# Fitting a nanobody to Tail protein X

Tail protein X from Pseudomonadota has a single tryptophan in the sequence used here, one residue from its end. That broad indole ring offers a binder both a nonpolar face and a hydrogen bond donor.

Target: MTKRDPINYRVRNGERLDQIIYRHYDIKSDELSDILEFIYVSNPHLAAIKQPFKTPLTIFLPSLPELVKSQGVNLWD

Starting nanobody: QVQLQESGGGLVQAGDSLRLSCTTSGSGFIIIATGWFRQAPGEEREFGASIESDGSTDYADSVKGRFTISRDNAKNTVYLQMNSLKAEDTAVYYCAAIVRLPRVPRLGLLYWGQGTQVTVSS

Computed backbone of the complex, before any changes:
């Protein structure tokens, strides 16, 4: 349900990573920093690239698994 | 990326025992919890048992006393020992894991295996 096929996204000139993430994954604002980390782990080359992005640049956007809480009681709810 | 592989399912007689295994593969994550769920035809998937990273276990009432969940950390493998099996235990058994990235303590990622069939004949 939350999974999509992974894609290699060709960045448009002037985009920022948070814009791409919000548009592609349809996430809430409190999830953004966590998803950013997941994308950087998936794209280590981005650590050296300034934003807003300049073309040409391709970013791998992996499938996200279901997002759940990692702490507290009833983790499986 | 994280992958879960179940094994150990099959056809057994009522009263028999069976042990399921779930091996988690991949790197760069911390396993928070691993659990077993089951789904009989036409039914919703239901919780069976879980084990958290601190060793805490939990069981559905329907399996308490008959099923035991355990973990071998060296193999990243979680076991479900199922004793005194009944026909109503017939289901596809799914392994599930909640993991997190080391720098992302509040967000869990839930992964599922493909399932293993357990059939208990009378």

All structures and binding effects here were computed, not measured. Numbering runs sequentially along each chain, with no antibody scheme.

In the starting model, binder Ala33, Phe37, Ser50, Ala96, Ile98 and Leu110 surrounded that tryptophan, Trp76. The binder's CDR3 loop also lay against the target's helical Asp34, Glu37 and Phe38, and paired its backbone with target Glu66 and Val68. Each trial mutated the template, meaning the best binder so far.

## 1. Arg106 to Trp

With Arg106 to Trp in CDR3, the binder was predicted to underperform the template. Arg106 had hydrogen-bonded to target Ser70 through its backbone. The variant could not be placed reliably, leaving the cause unclear, and arginine stayed.

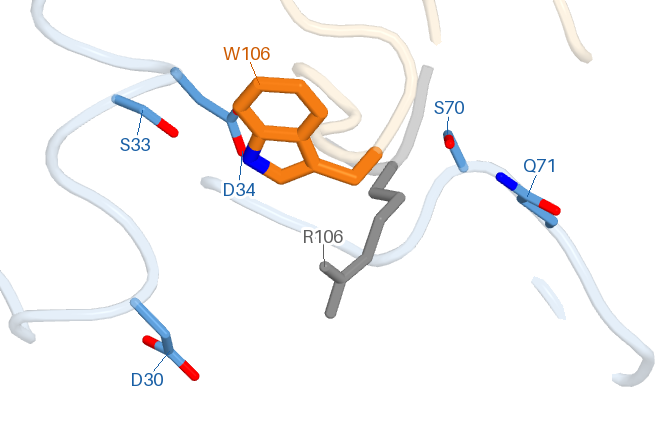
Arg106 to Trp, overlaid on the template's pose, with the old side chain gray, the new one orange, and target Asp30, Asp34 and Ser70 blue. In every panel, a dashed line is a polar contact in that particular model; the text counts only contacts that most of the models share.

## 2. Glu52 to Trp

Mutating Glu52 to Trp in CDR2 reduced predicted engagement with the target. The glutamate had only grazed target Leu75, and the variant had no dependable pose, so contacts could not explain the loss. The mutation was dropped.

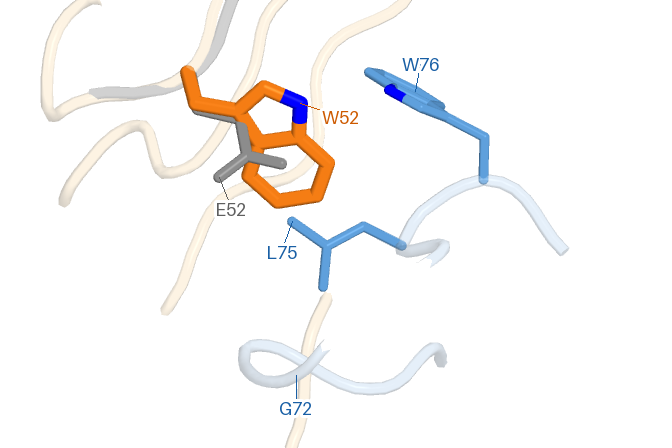
Glu52 to Trp, overlaid on the template's pose beside target Gly72, Leu75 and Trp76.

## 3. Pro105 to Arg

Grafting Pro105 to Arg onto the template improved its modeled grip. Both residues used their backbone to bond with target Ser70 and Gln71, and the gains lay elsewhere in CDR3. Arg100 met target Ser70, Arg106 paired backbones with that serine, and Leu107's backbone bonded to target Asp34.

Removing proline's constraint may have let the loop settle more closely. This variant became the template.

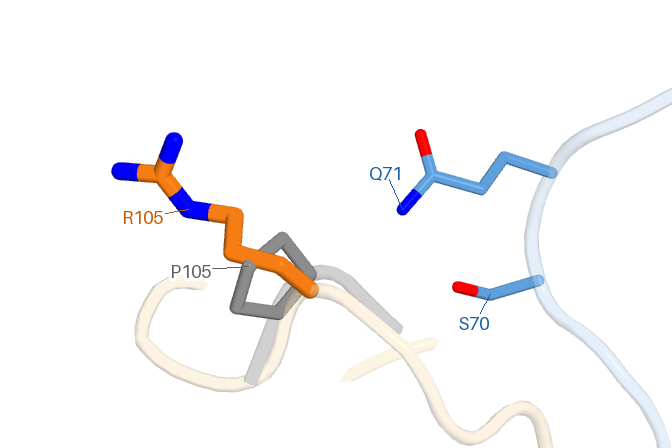
Pro105 to Arg, with target Ser70 and Gln71.

## 4. Ile98 to Thr, Leu101 to Thr, Leu109 to Val

The variant combining Ile98 to Thr, Leu101 to Thr and Leu109 to Val was predicted to bind far worse. In the template's CDR3, Ile98 had touched target Val68, Leu75 and Trp76, Leu101 had covered target Glu37, Phe38 and Val41, and Leu109 had met target Pro65.

No trustworthy pose emerged. Lost hydrophobic surface was a plausible cause, though no single mutation could be blamed. All three were discarded.

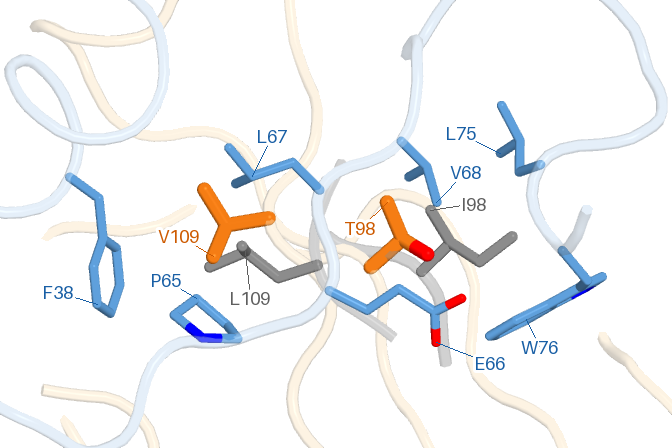
Leu109 to Val and Ile98 to Thr, with target Phe38, Pro65, Val68, Leu75 and Trp76.

## 5. Phe29 to Tyr

Phe29 to Tyr in CDR1 made the binder neither tighter nor looser in the prediction. Either ring rested on target Phe38, suggesting that the hydroxyl added little. The template kept phenylalanine.

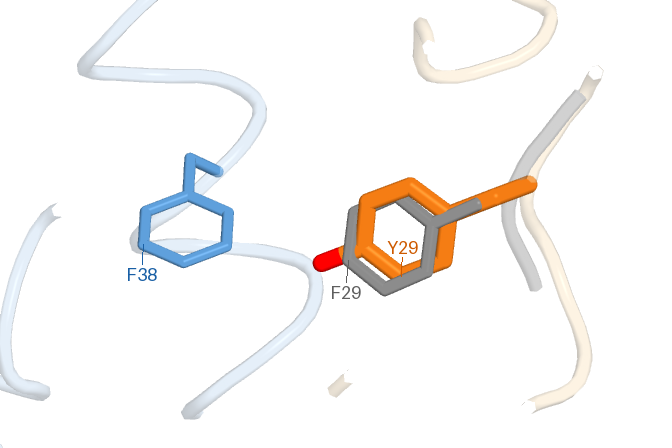
Phe29 to Tyr, with target Phe38.

## 6. Arg106 to Gln

With Arg106 to Gln in place, the binder was predicted to match the template. Glutamine lost a hydrogen bond to the backbone of target Asp30 but kept its own backbone's bonds to target Ser70. Those may have mattered more than the charged side chain. Arg106 was retained.

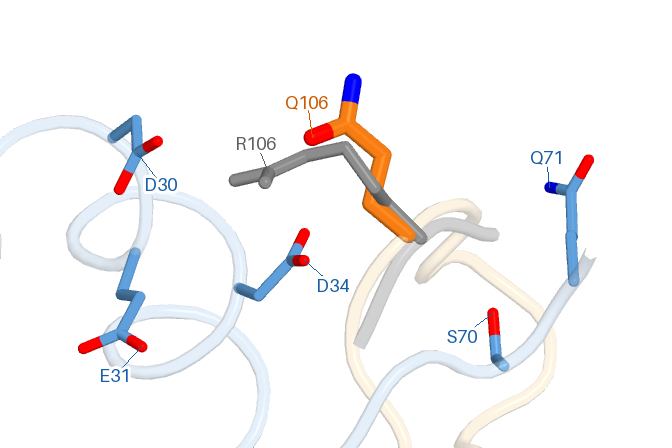
Arg106 to Gln, with target Asp30, Asp34 and Ser70.

## 7. Gly35 to Tyr

Changing Gly35 to Tyr in CDR1 sharply reduced computed engagement. Glycine had sat just within reach of target Trp76. The variant's placement was uncertain, but a bulky ring may have crowded the space the tryptophan needed. Glycine stayed.

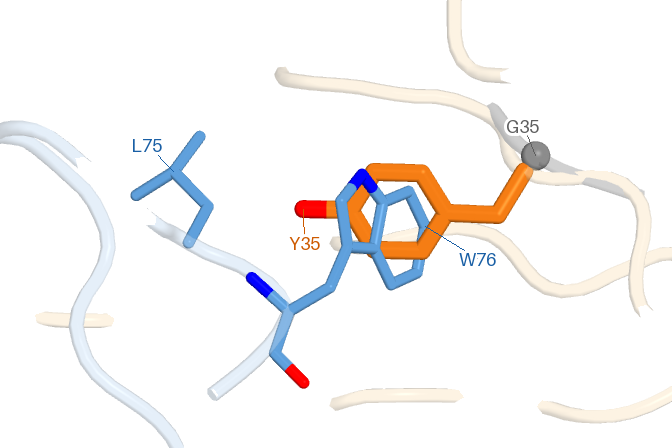
Gly35 to Tyr, overlaid on the template's pose beside target Leu75 and Trp76.

## 8. Leu107 to Tyr

Introducing Leu107 to Tyr in CDR3 loosened the predicted grip. Leucine had nestled against target Asp34, Ile35 and Leu67. Tyrosine gave up target Ile35, reached Asp30, Glu31 and Lys69, and hydrogen-bonded to Asp30.

Meanwhile, binder Arg100, Arg103 and Arg105 lost contacts with target Ser70, Glu37 and Gln71, respectively. Accommodating the ring perhaps disturbed the loop, and the template kept leucine.

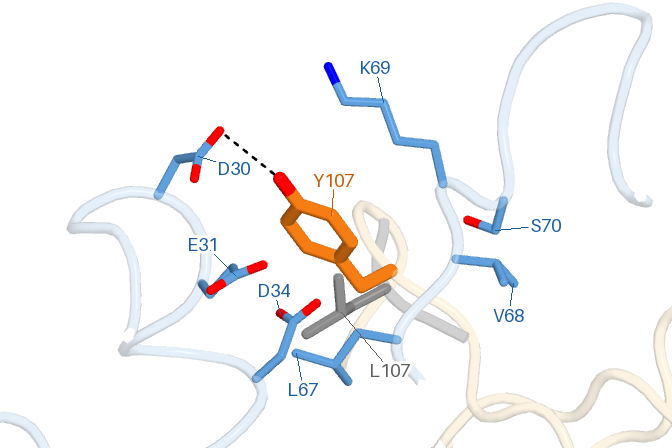
Leu107 to Tyr, with target Asp30, Glu31, Asp34, Leu67 and Lys69.

## 9. Ala33 to Ser, Leu101 to Pro, Val104 to Ala

The variant carrying Ala33 to Ser, Leu101 to Pro and Val104 to Ala was predicted to bind far better. In CDR1, Ser33 stayed against target Trp76 and added a hydrogen bond to it. In CDR3, Pro101 kept target Glu37 and Phe38 but released Val41, while Ala104 kept target Asp34 and released Glu37.

Binder Phe29 picked up target Val41, and the backbones of Arg105 and Arg106 bonded to target Asp34. In exchange, Ser50 lost target Trp76, and Arg100 and Arg105 lost target Ser70.

The new hydroxyl and a reseated loop could both have helped, but their effects were not separated. All three mutations entered the template.

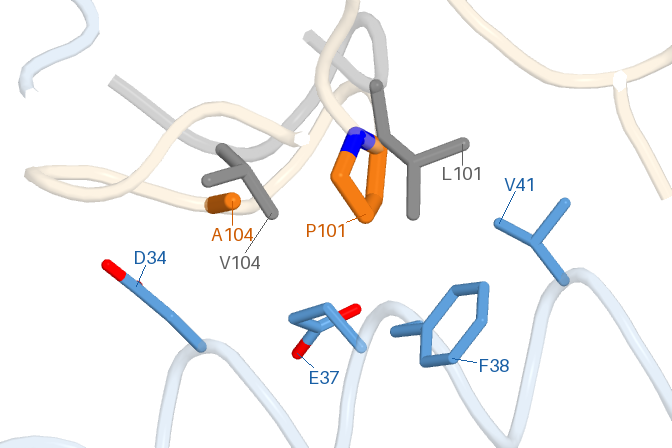
Leu101 to Pro and Val104 to Ala, with target Asp34, Glu37, Phe38 and Val41.

## 10. Pro102 to Ile

Pro102 to Ile in CDR3 left the expected affinity about the same. Proline had merely brushed target Val41, and isoleucine found no lasting partner, consistent with a peripheral position. Binder Leu107 traded target Glu31 for Ile35 and Leu67 without evident benefit. Proline remained.

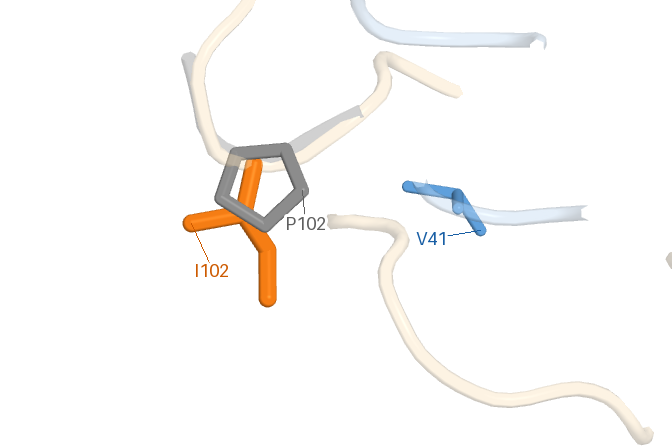
Pro102 to Ile, with target Val41.

## 11. Leu109 to Phe

With Leu109 to Phe in CDR3, the design was predicted to outbind the template. Phenylalanine preserved leucine's contacts with target Phe38 and Pro65 and also reached Leu67. The larger ring probably filled this hydrophobic patch more fully, and it was carried forward.

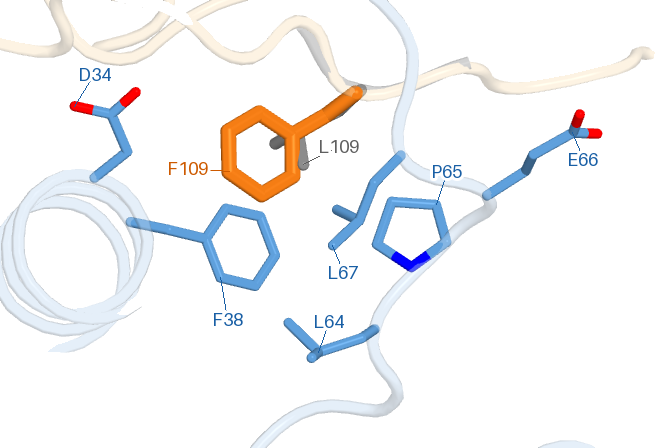
Leu109 to Phe, with target Phe38, Pro65 and Leu67.

## 12. Ile98 to Gln

Mutating Ile98 to Gln reduced modeled engagement. Glutamine still touched target Val68, Leu75 and Trp76, and even bonded to Leu75's backbone, while binder Ile32 lost target Ser70. The new bond may not have repaid the cost of stripping water from an amide among nonpolar neighbors. Isoleucine stayed.

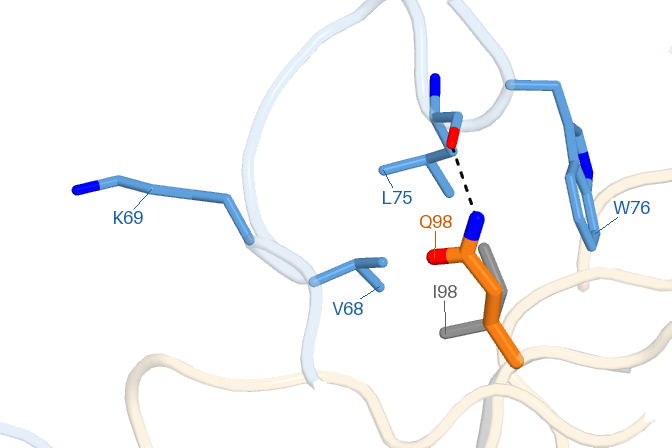
Ile98 to Gln, with target Val68, Leu75 and Trp76.

## 13. Ile32 to Phe

Grafting Ile32 to Phe onto CDR1 loosened the computed grip. The ring kept isoleucine's contact with target Ser70 and added Leu75, so the contacts did not account for the decline. The template was unchanged.

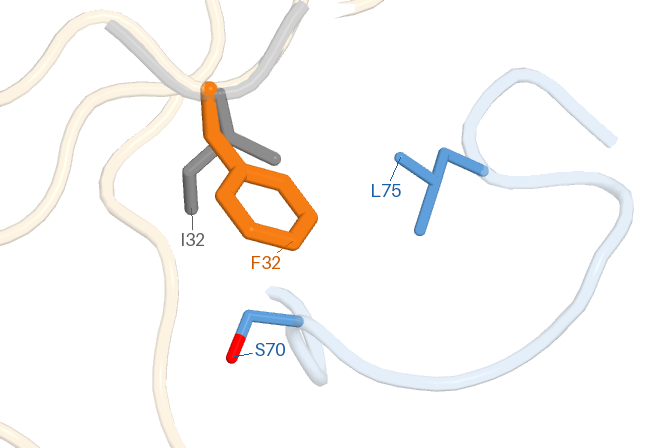
Ile32 to Phe, with target Ser70 and Leu75.

## 14. Ala96 to Met, Arg103 to Lys, Gly108 to Asp

The CDR3 variant with Ala96 to Met, Arg103 to Lys and Gly108 to Asp was predicted to bind far worse. Met96 lost alanine's contact with target Trp76, and Lys103 touched target Glu37 without arginine's salt bridge. Asp108 kept the backbone pairing with target Val68 and added a bond to Ser70.

Binder Leu107 gained target Ser70 and Phe109 gained target Ile35, but Ile32 lost target Ser70 and Ser33 let go of target Trp76. Disruption around the tryptophan was one possible cause, though no mutation was tested alone. None was kept.

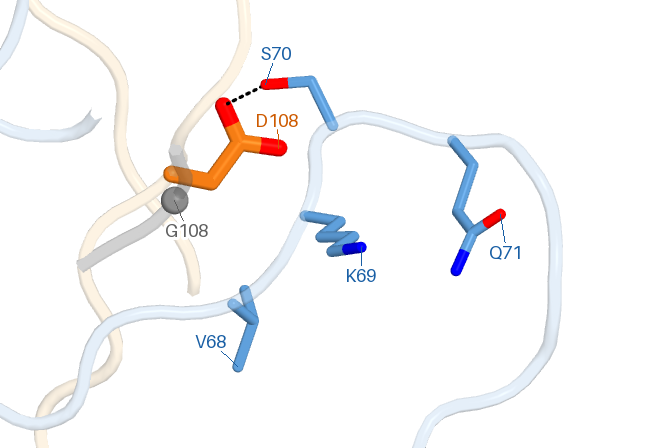
Gly108 to Asp, with target Val68, Lys69, Ser70 and Gln71.

## 15. Ser33 to Leu

Ser33 to Leu made for a looser binder in the prediction. Leucine still touched target Trp76, and binder Ser50 regained contact with it, but serine's hydrogen bond vanished. The missing bond, the added bulk or both could have been responsible. Serine was retained.

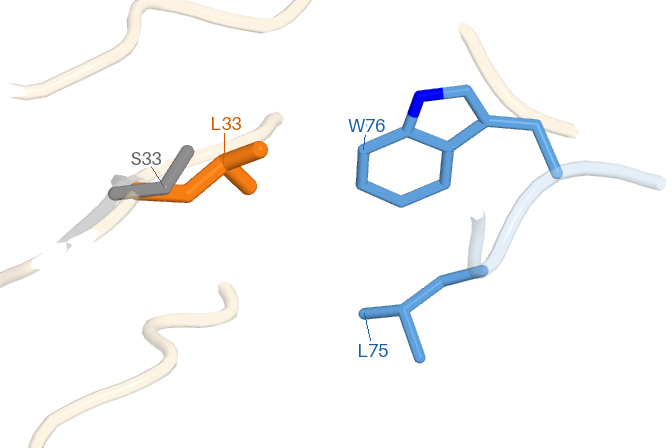
Ser33 to Leu, with target Leu75 and Trp76.

## 16. Gly35 to Asn

With Gly35 to Asn in place, the binder was predicted to fall short of the template. Where glycine had skimmed target Trp76, asparagine leaned on target Leu75, and binder Ser33 and Ala96 both lost the tryptophan. As with tyrosine, a side chain here seemed to get in the way, and glycine stayed.

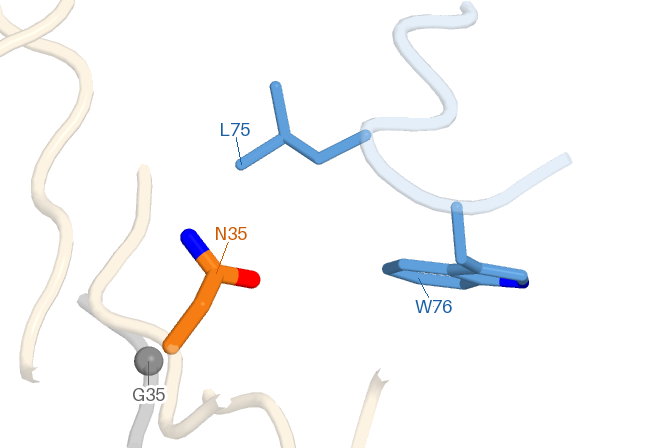
Gly35 to Asn, with target Leu75 and Trp76.

## 17. Ala97 to Val

Changing Ala97 to Val in CDR3 left predicted engagement comparable to the template's. Both residues made only glancing contact with target Trp76, so the extra bulk probably had little to act on. The mutation was not adopted.

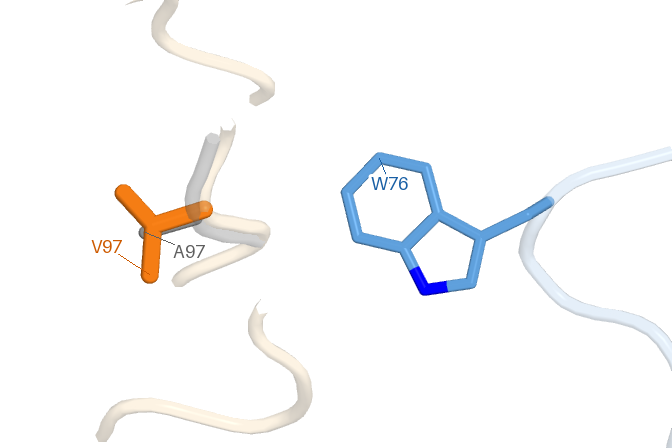
Ala97 to Val, with target Trp76.

## What this target wants

The best design combined Ala33 to Ser, Leu101 to Pro, Val104 to Ala, Pro105 to Arg and Leu109 to Phe. It was predicted to bind far better than the starting nanobody, with a confidently modeled interface.

Final nanobody: QVQLQESGGGLVQAGDSLRLSCTTSGSGFIIISTGWFRQAPGEEREFGASIESDGSTDYADSVKGRFTISRDNAKNTVYLQMNSLKAEDTAVYYCAAIVRPPRARRLGFLYWGQGTQVTVSS

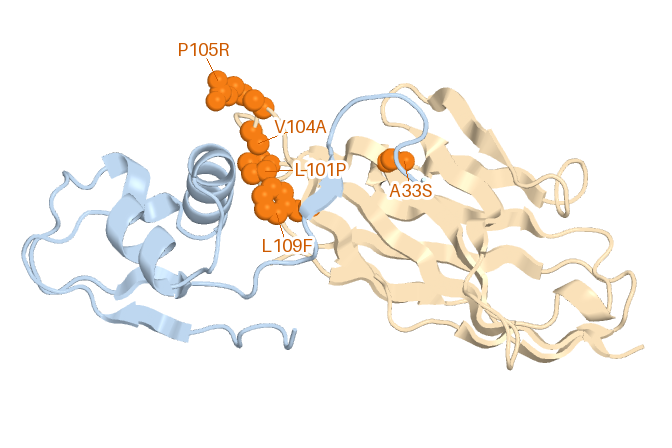
The final complex, with the target pale blue, the binder pale orange and the mutated side chains as orange spheres.

The predictions favored an uncrowded pocket for target Trp76, lined by the binder's nonpolar Phe37, Ile98 and Leu110. Small residues completed it: Gly35, Ala96 and the hydrogen-bonding Ser33. On the target's patch of Phe38, Pro65 and Leu67, the models preferred phenylalanine to leucine at binder position 109.

Elsewhere, CDR3 worked largely through its backbone, bonding to target Asp34, Glu66, Val68 and Ser70, while Arg103 formed a salt bridge with target Glu37. Arginine was favored over proline at binder position 105, and the compact Pro101 and Ala104 did well as a package with Ser33.

In the binder, the predictions argued against side chains at 35, leucine at 33, polar residues at 98, and large aromatics at 32, 52, 106 or 107. They favored preserving the tryptophan pocket and the loop's backbone fit over simply adding contacts.